# Fitting a helical minibinder to an archaeal exosome protein

How can a binder grip a surface where a few aliphatic side chains lie among serines and charged residues? Covering the hydrocarbon is favorable, but the polar groups beside it lose water in the process and need hydrogen bonds or countercharges in return. A site on an archaeal exosome protein posed this problem for an 84-residue minibinder.

Target sequence, possibly a single domain of the protein: MSLHSATWRVHVSELDDSSLIRESIEWIAGESAVISVDKGKSIHGARQETISARVDNRKGACESFLRLGEKTMAQLLDEDLSARIDEDKNFHIRLDISSLVSEKIKINNSDNMIAKGIFKIECYPGDKPEKIVSELIKKNIDD

Starting binder: MSEIERFAQRFAEEVLRAEDIDEAHAAGERFVERVLELARGDEELIRAAIEAVERLEEENPNASKMFRRNLAFAKLEFRGVLAQ

This is the structural model for those sequences.
């Protein structure tokens, strides 16, 4: 399997519709995701939620990645994939949260109003992690 | 009826007529664009647009999931603009 695990994370203020955002995170993460919600407050008392979805199995992680859809995956393939891969072999993607609540996938590379996806790549010594991700994409966009 | 309210009513009608998710989302994108063009950075008009969407939510408590999701899209877009 190309991926080991997946995490989706979003920070929600009290002004947002947290239930629809939670549903959207559940949707993109998939059926095997374990959802957690951490409710907290800033120093000034403003309510904040962190919604996390964690997928701790290879099949589920790949299925979550594929929910990005062919258009988004083709867009990623045109990019330098190594720029989205960190030192720990995690692939990073940020999605526009407003689009996500309407079930539209749109990459948003800013820090504002995003859902963050983190995919641990199944990478052994000698493997090139960007090639693993590109081959996963190529297998799934030629339908 | 204000222009903001007229834009919101058109948005609601377009979502109700939409045949799929893409048409409904496009209606929301047009609504947001029209409001931003009218407002030209005037935050009071952006807040009026949020209030208009909230009235649509109140007026349609049993609306379809697609309808509710697209109203949420518009509100999140406007709140994102105000947060900048």
């Amino acid at each position: 399997m190309s991926l080991h695990s997946a995490t989706w994370r979003v920070h929600v203020s009290e002004l947002d519709d947290s239930s629809l955002i939670r549903e959207s995170i559940e949707w993109i993460a998939g059926e095997s995701a374990v959802i957690s919600v951490d409710k907290g407050k800033s120093i000034h008392g403003a309510r904040q939620e962190t919604i996390s979805a964690r997928v701790d199995n290879r099949k589920g992680a790949c299925e979550s990645f594929l929910r990005l859809g062919e258009k988004t995956m083709a867009q990623l393939l045109d990019e330098d994939l190594s720029a989205r891969i960190d030192e720990d072999k995690n692939f990073h993607i940020r999605l526009d949260i407003s689009s996500l609540v309407s079930e539209k996938i749109k990459i948003n590379n800013s820090d504002n109003m995003i859902a963050k996806g983190i995919f641990k790549i199944e990478c052994y010594p000698g493997d090139k992690p960007e090639k693993i991700v590109s081959e996963l994409i190529k297998k799934n966009i030629d339908d | 009826m204000s222009e903001i309210e007229r834009f919101a009513q058109r948005f609601a009608e377009e979502v109700l007529r939409a045949e799929d998710i893409d048409e409904a989302h496009a209606a929301g994108e047009r609504f947001v664009e029209r409001v931003l063009e009218l407002a030209r950075g005037d935050e009071e008009l952006i807040r009026a647009a949020i209030e208009a969407v909230e009235r649509l939510e109140e007026e349609n408590p049993n609306a379809s999931k697609m309808f509710r999701r697209n109203l949420a899209f518009a509100k999140l877009e406007f709140r994102g603009v105000l947060a900048q």

All structures and outcomes described here were computed, and none was confirmed by experiment.

In the starting model, binder helix 4 presented Lys65, Arg69, Phe73, Leu76, Glu77 and Arg79 to the target, while helix 2 placed Ile21, Asp22 and His25 around target Lys104. Each step introduced one or more mutations into the incumbent, the best design so far, and was judged against it. Mutation labels always refer to the binder.

## Helix 4 and neighboring helix 3

Step 1. Once L76F+E77R+R79Y was introduced, the predicted interaction weakened greatly. Binder Leu76 had rested against target Asp16, Ser98, Val101 and Met113, while binder Glu77 and Arg79 had hydrogen-bonded to target Ser98 and the backbone of target Leu15, respectively. The variant could not be placed reliably. A rigid phenyl ring may have fitted poorly where leucine sat, but the polar changes could equally have been responsible.

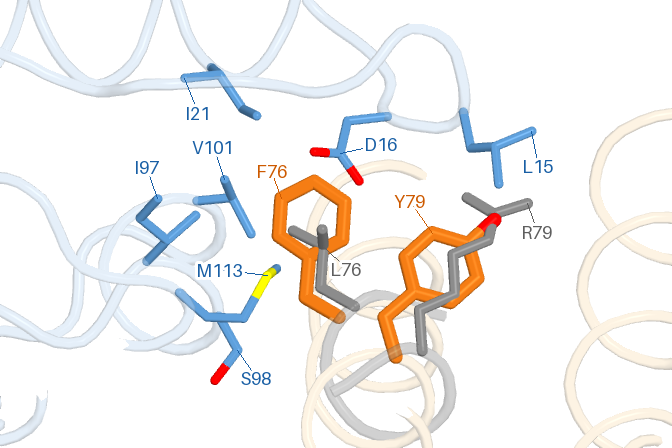
L76F and R79Y near target Leu15, Asp16, Val101 and Met113, with old side chains in gray, new ones in orange and target residues in blue. Throughout, dashed lines are the polar contacts of just the one model drawn; the text goes by what most predictions agree on, which may be fewer bonds.

Step 2. Swapped into the incumbent, K65R+F73W+K75R severely impaired modelled binding. Binder Lys65 had formed a salt bridge with target Glu23, binder Phe73 had covered target Ser98 and Ser99, and binder Lys75 had lacked a steady partner. No dependable arrangement emerged for the variant. Both arginines preserved the charge, which made the bulkier tryptophan a reasonable, though unproven, suspect.

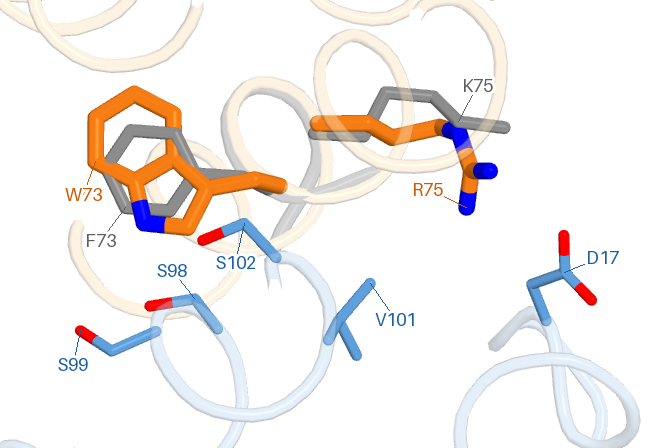
F73W and K75R with target Asp17, Ser98, Ser99, Val101 and Ser102.

Step 3. With E58R, the binder was expected to bind about as tightly as before. Neither glutamate nor arginine at this helix 3 position kept in contact with the target, which probably explained why even a charge reversal mattered so little. The mutation was not kept.

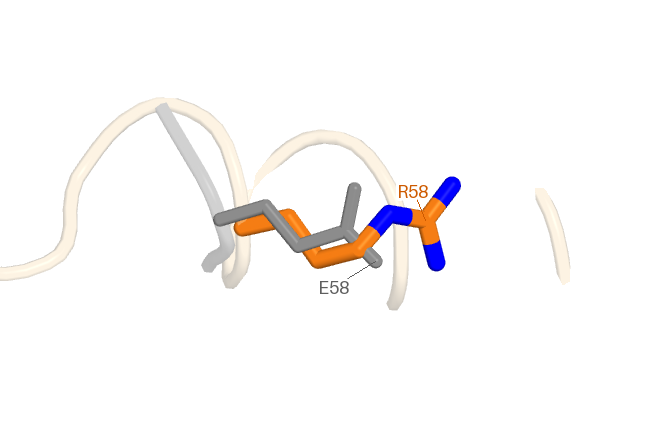
E58R, with no target residue near enough to be drawn.

Step 4. The short version for R69T+L76V+R79S: likely much worse binding. Binder Arg69 had lain against the target's Leu20, Val101 and Glu103, paired with its Glu23, and hydrogen-bonded to its Ser24 and Val101 backbone. Arginine suits such mixed surroundings because it carries a charged hydrogen-bond donor on a hydrocarbon stem. Threonine presumably lacked the reach, but binder positions 76 and 79 were shortened too, and the new complex was too uncertain to interpret.

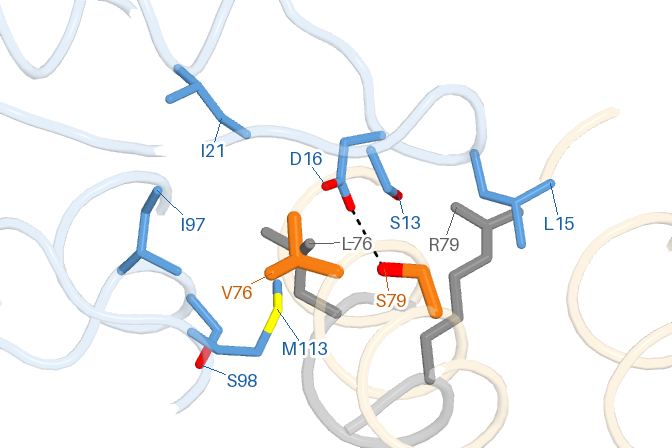
L76V and R79S near target Leu15, Asp16, Ile97, Ser98 and Met113.

## Helix 2 and the adjoining face of helix 4

Step 5. Once H25Q was introduced, the computed interaction weakened. Binder His25, on helix 2, had nestled against target Ser99 and Lys104 and hydrogen-bonded to target Ser102. With glutamine, the binder's placement became uncertain. Since glutamine can also form hydrogen bonds, this single mutation suggested that the flat ring contributed something a flexible amide could not.

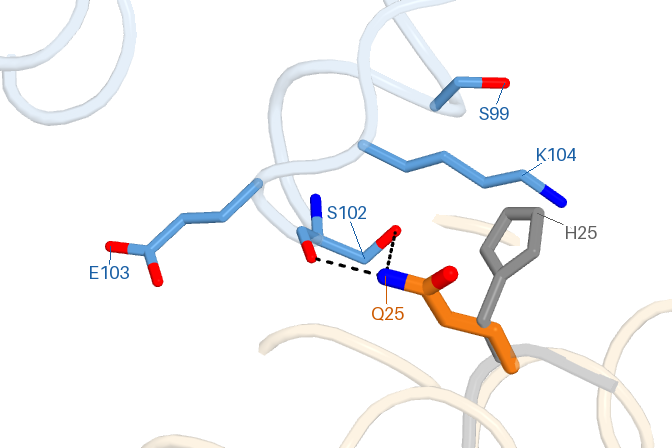
H25Q beside target Ser99, Ser102, Glu103 and Lys104.

Step 6. Placed in the incumbent, A72G+L76A+R79N sharply reduced predicted binding. Binder Ala72 had only grazed target Leu20 and Val101, whereas binder Leu76 and Arg79 had been firmly engaged. All the replacements were smaller, and no trustworthy complex resulted. Lost hydrophobic contact was one plausible cause, and glycine's tendency to loosen a helix was another.

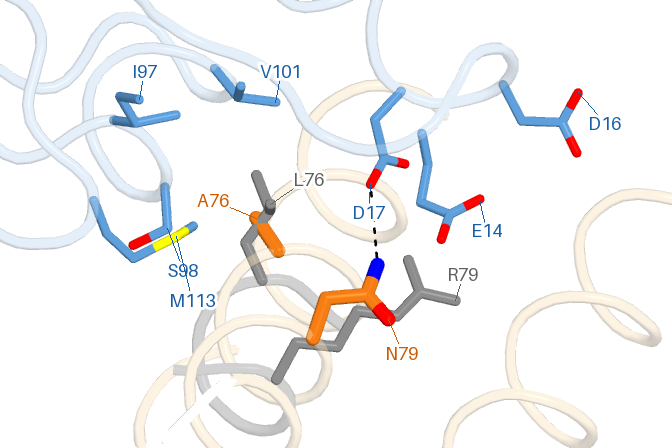
L76A and R79N near target Asp16, Ile97, Ser98, Val101 and Met113.

Step 7. With I21R+H25Y+R79I, the binder was expected to hold on about as tightly. Binder Arg21 formed a salt bridge with target Glu103, replacing isoleucine's contact with target Lys104. Binder Tyr25 lay against target Ser99, Ser102 and Lys104 and hydrogen-bonded to Ser99, consistent with a ring being useful there. Binder Ile79 gave up the hydrogen bond to target Leu15 and merely brushed target Met113.

Elsewhere, binder Arg69 gained a backbone hydrogen bond with target Ser102, while binder Glu57 came near the like-charged target Asp17. Gains and losses may have cancelled, and the starting design remained the incumbent.

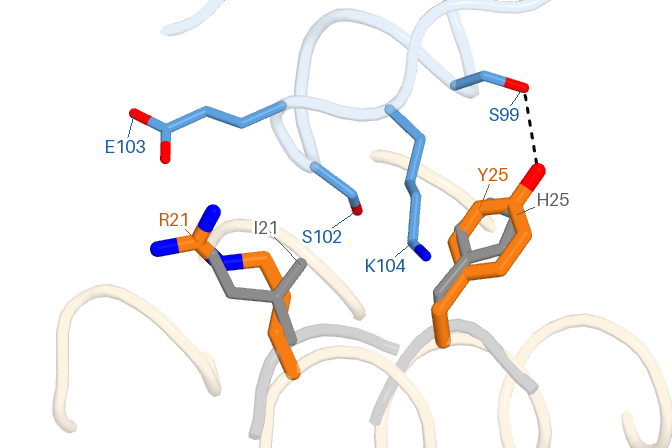
H25Y and I21R with target Ser99, Ser102, Glu103 and Lys104.

Step 8. In short, D22Q+A72K+R79E meant likely worse binding. Binder Asp22 lost the charge it had used to pair with target Lys104. Binder position 72 acquired a charge beside the hydrophobic target Leu20 and Val101, and position 79 turned acidic near an already acidic target loop. Any of these could have hurt, and the variant's geometry was too doubtful to distinguish them.

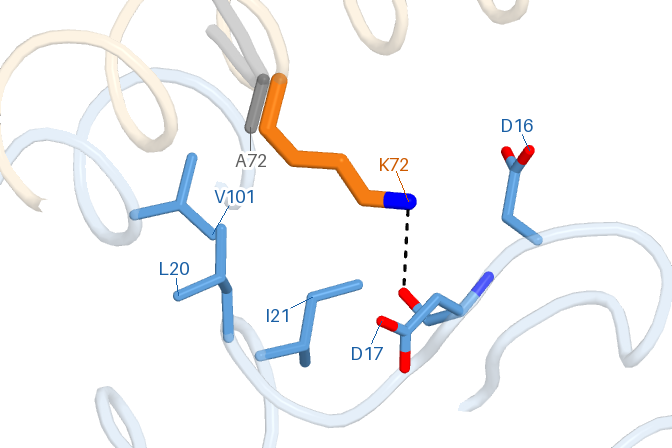
A72K among target Asp16, Asp17, Leu20, Ile21 and Val101.

Step 9. Once H25K+F73W+R79N was in place, the modelled interaction became far weaker. Binder His25 and Phe73 had shared target Ser99, so both rings over this serine-rich stretch changed together, along with the arginine that had reached target Leu15. No clear binding mode remained. Tryptophan had again appeared in a large loss, but again in company that prevented assigning blame.

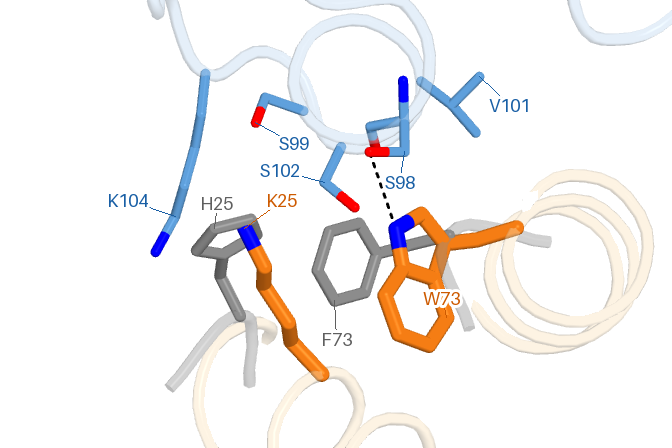
F73W and H25K with target Ser98, Ser99, Val101, Ser102 and Lys104.

## Around target Leu20 and the serine-rich helix

Step 10. Swapped into the incumbent, R68Q boosted predicted binding. Binder residue 68, on helix 4, only skimmed target Leu20 as either arginine or glutamine, so the contacts did not explain the gain. The Gln68 design became the incumbent.

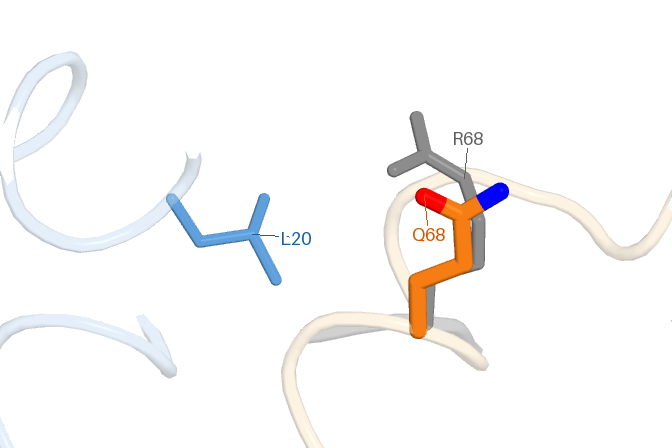
R68Q next to target Leu20.

Step 11. With K65N+A72R+F73L, the binder was expected to bind far less tightly. Asparagine could not reproduce the salt bridge from binder Lys65 to target Glu23, arginine brought bulk and charge toward target Leu20 and Val101, and leucine removed the ring over target Ser98 and Ser99. These remained possible causes only, since the variant found no convincing position on the target.

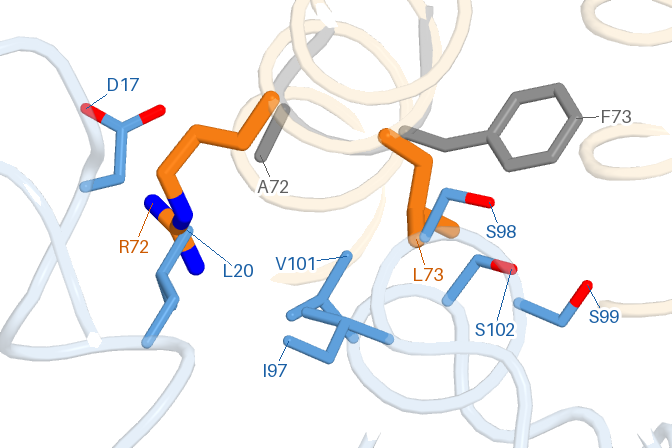
F73L and A72R, with the variant overlaid on the earlier design's pose, near target Leu20, Ser98, Ser99 and Val101.

Step 12. The short version for I21V+M66R+F73Y: likely better binding. In the incumbent, binder Ile21 had made only glancing contact with target Ser102, Glu103 and Lys104, whereas the smaller valine settled against Glu103 and Lys104. Binder Tyr73 still covered target Ser98 and Ser99 and extended to Ser102. A ring with a polar tip plausibly suited this hydroxyl-rich surface.

Binder residue 66 had no lasting target contact before or after. The contacts therefore pointed to positions 21 and 73 without separating their effects, and all three mutations were carried forward.

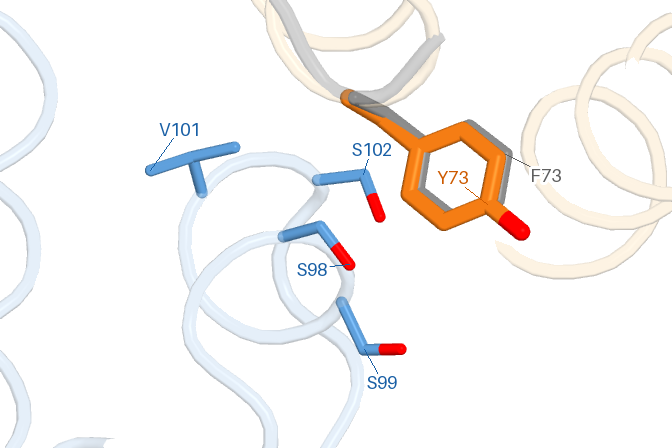
F73Y against target Ser98, Ser99, Val101 and Ser102.

## The surface around target Ser98

Step 13. Once Q68H+E77V+R79L was introduced, the predicted interaction weakened drastically. Binder His68 stayed at the fringe of target Leu20, as glutamine had. Binder Val77 lost the hydrogen bond to target Ser98 and scarcely reached it. Binder Arg79, which in this incumbent formed a salt bridge with target Asp16, gave way to a leucine that only brushed target Leu15. Binder Tyr73 also lost target Ser102. Polar interactions had apparently been given up with little packing in return.

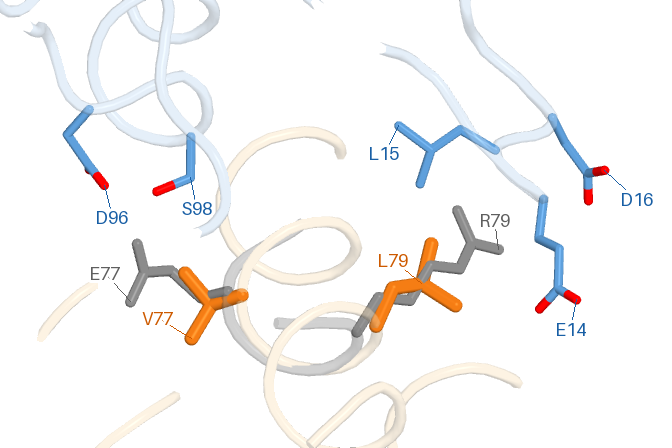
E77V and R79L near target Leu15, Asp16, Asp96 and Ser98.

Step 14. Made alone in the incumbent, E77I severely impaired computed binding. Binder Glu77 had sat close to target Asp96, so removing its charge might have looked helpful. Isoleucine still touched target Ser98 but could not hydrogen-bond to it, and binder Tyr73 again lost contact with target Ser102. The glutamate's hydrogen bond seemed to be worth more than any repulsion cost, although a β-branched replacement may also have suited the helix less well.

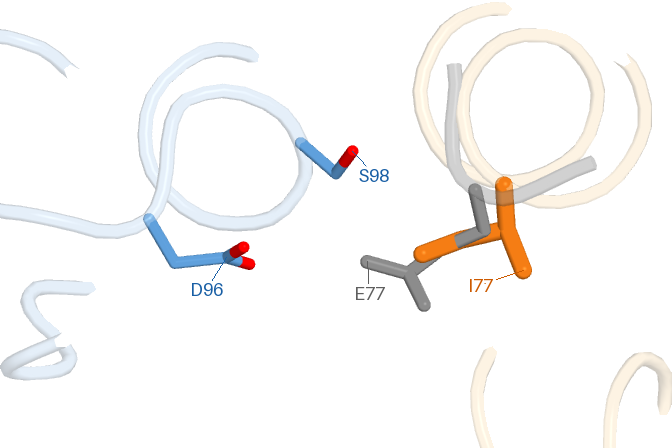
E77I beside target Asp96 and Ser98.

Step 15. With H25D+A72L+Y73M, the binder was expected to bind much less tightly. Binder His25 and Tyr73 had together covered target Ser98, Ser99, Ser102 and Lys104, and both rings were removed just as binder position 72 grew larger. The resulting complex was poorly defined, so the outcome said little about any one mutation.

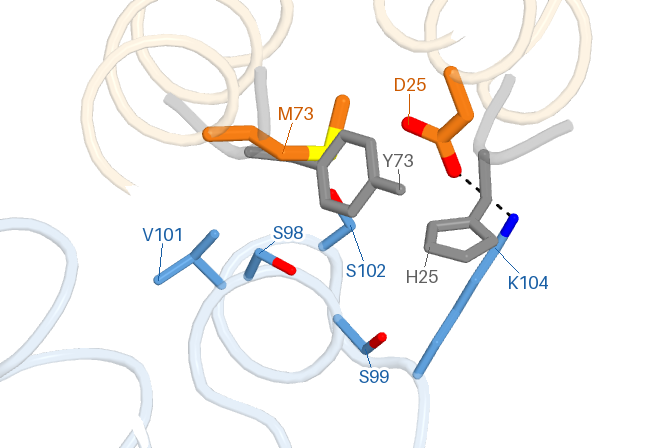
Y73M and H25D with target Ser98, Ser99, Val101, Ser102 and Lys104.

Step 16. In brief, Y73I meant likely far worse binding. Binder Tyr73 had spread across target Ser98, Ser99 and Ser102, and with isoleucine the binder no longer docked reliably. This step isolated position 73. Small serines probably offered a shallow surface better covered by a six-membered ring than by an aliphatic chain, a reading that also fitted the leucine and methionine variants.

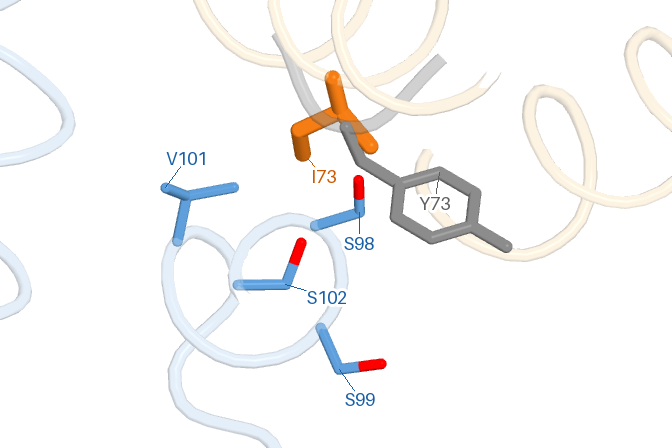
Y73I at target Ser98, Ser99, Val101 and Ser102.

## The patch around target Val101 and the loop beyond it

Step 17. Once S2T+E23Q+A72L was introduced, the modelled interaction strengthened. Binder Leu72 rested against target Leu20 and Val101, which alanine had hardly reached, although binder Leu76 gave up contacts with target Asp16 and Ile21. Binder residues 2, in a loop, and 23, in helix 2, had no steady target partner in either form.

Added hydrophobic contact at position 72 was thus the likeliest explanation, though it was not isolated. It also suggested that the loss in step 15 owed more to the missing rings. All three mutations entered the incumbent.

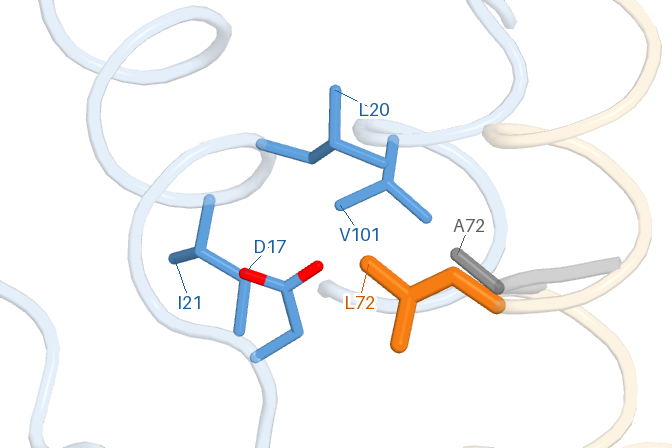
A72L among target Asp17, Leu20, Ile21 and Val101.

Step 18. Swapped into the incumbent, V21H impaired predicted binding. Binder Val21 had fitted against target Glu103 and Lys104, whereas histidine only skimmed these and target Ser102. New contacts from binder Leu72 to target Asp17 and from binder Leu76 to target Asp16 did not compensate. Histidine apparently offered neither valine's close fit nor the salt bridge that arginine had made here.

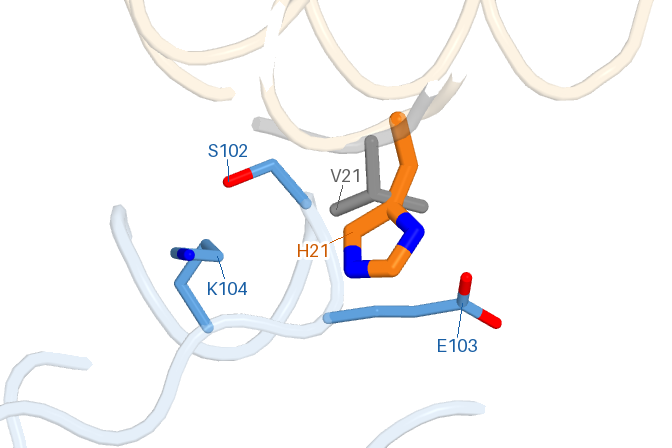
V21H beside target Ser102, Glu103 and Lys104.

Step 19. With L76A, the binder was expected to bind far less tightly. Binder Leu76 had contacted target Ile97, Ser98, Val101 and Met113, and alanine kept only the serine. Binder Val21 also lost target Glu103 and Lys104, and binder Arg69 lost target Glu103. The leucine therefore seemed both to cover a hydrophobic patch and to help seat the rest of the binder, and it was retained.

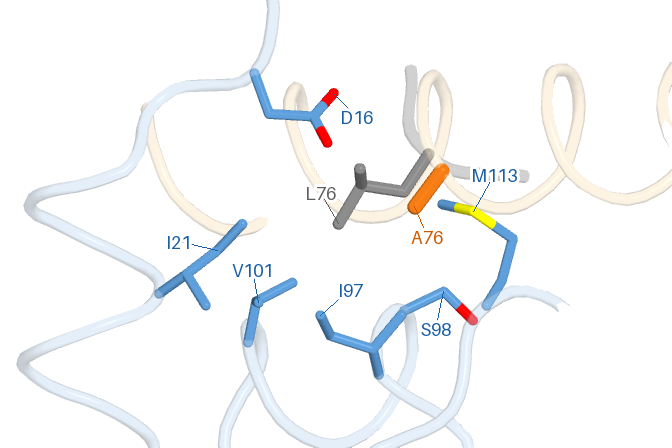
L76A near target Ile97, Ser98, Val101 and Met113.

## The interface as a whole

The best design overall came from step 17. It carried S2T+I21V+E23Q+M66R+R68Q+A72L+F73Y and was predicted to bind far better than the starting design, with a confidently modelled interface.

Final binder: MTEIERFAQRFAEEVLRAEDVDQAHAAGERFVERVLELARGDEELIRAAIEAVERLEEENPNASKRFQRNLLYAKLEFRGVLAQ

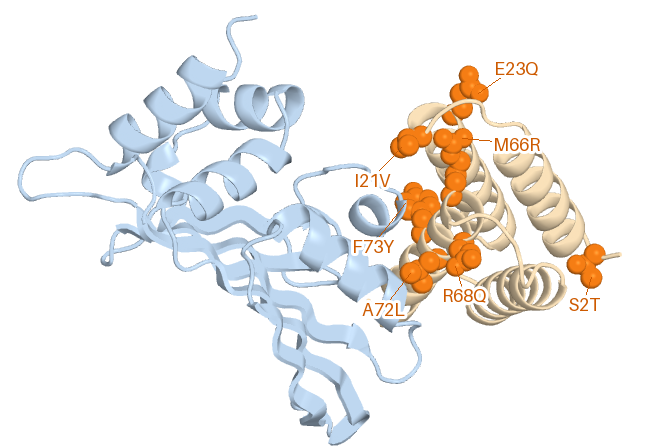
The whole final complex, with the target in pale blue, the binder in pale orange and side chains that differ from the start as orange spheres.

The predictions favored a binder that covered the target's hydrocarbon with leucines and its serines with rings. That meant binder Leu76 against target Ile97, Val101 and Met113, and probably binder Leu72 against target Leu20 and Val101. Over the serines, they favored tyrosine or phenylalanine at binder position 73 and histidine at 25, where tyrosine was tolerated in combination. Compact Val21 suited the edge of the binder's interface, and its Gln68 was preferred for reasons the contacts did not reveal.

Around this core, the predictions favored keeping polar partners, most clearly binder Glu77 for target Ser98. Binder Asp22 paired with target Lys104, binder Lys65 and Arg69 with target Glu23, and binder Arg79 with target Asp16, although none of these was tested alone. The clearest binder changes to avoid were alanine at 76, isoleucine at 73 or 77, glutamine at 25 and histidine at 21. On the weaker evidence of combined mutations, the predictions also disfavored tryptophan at 73 and a positive charge at 72.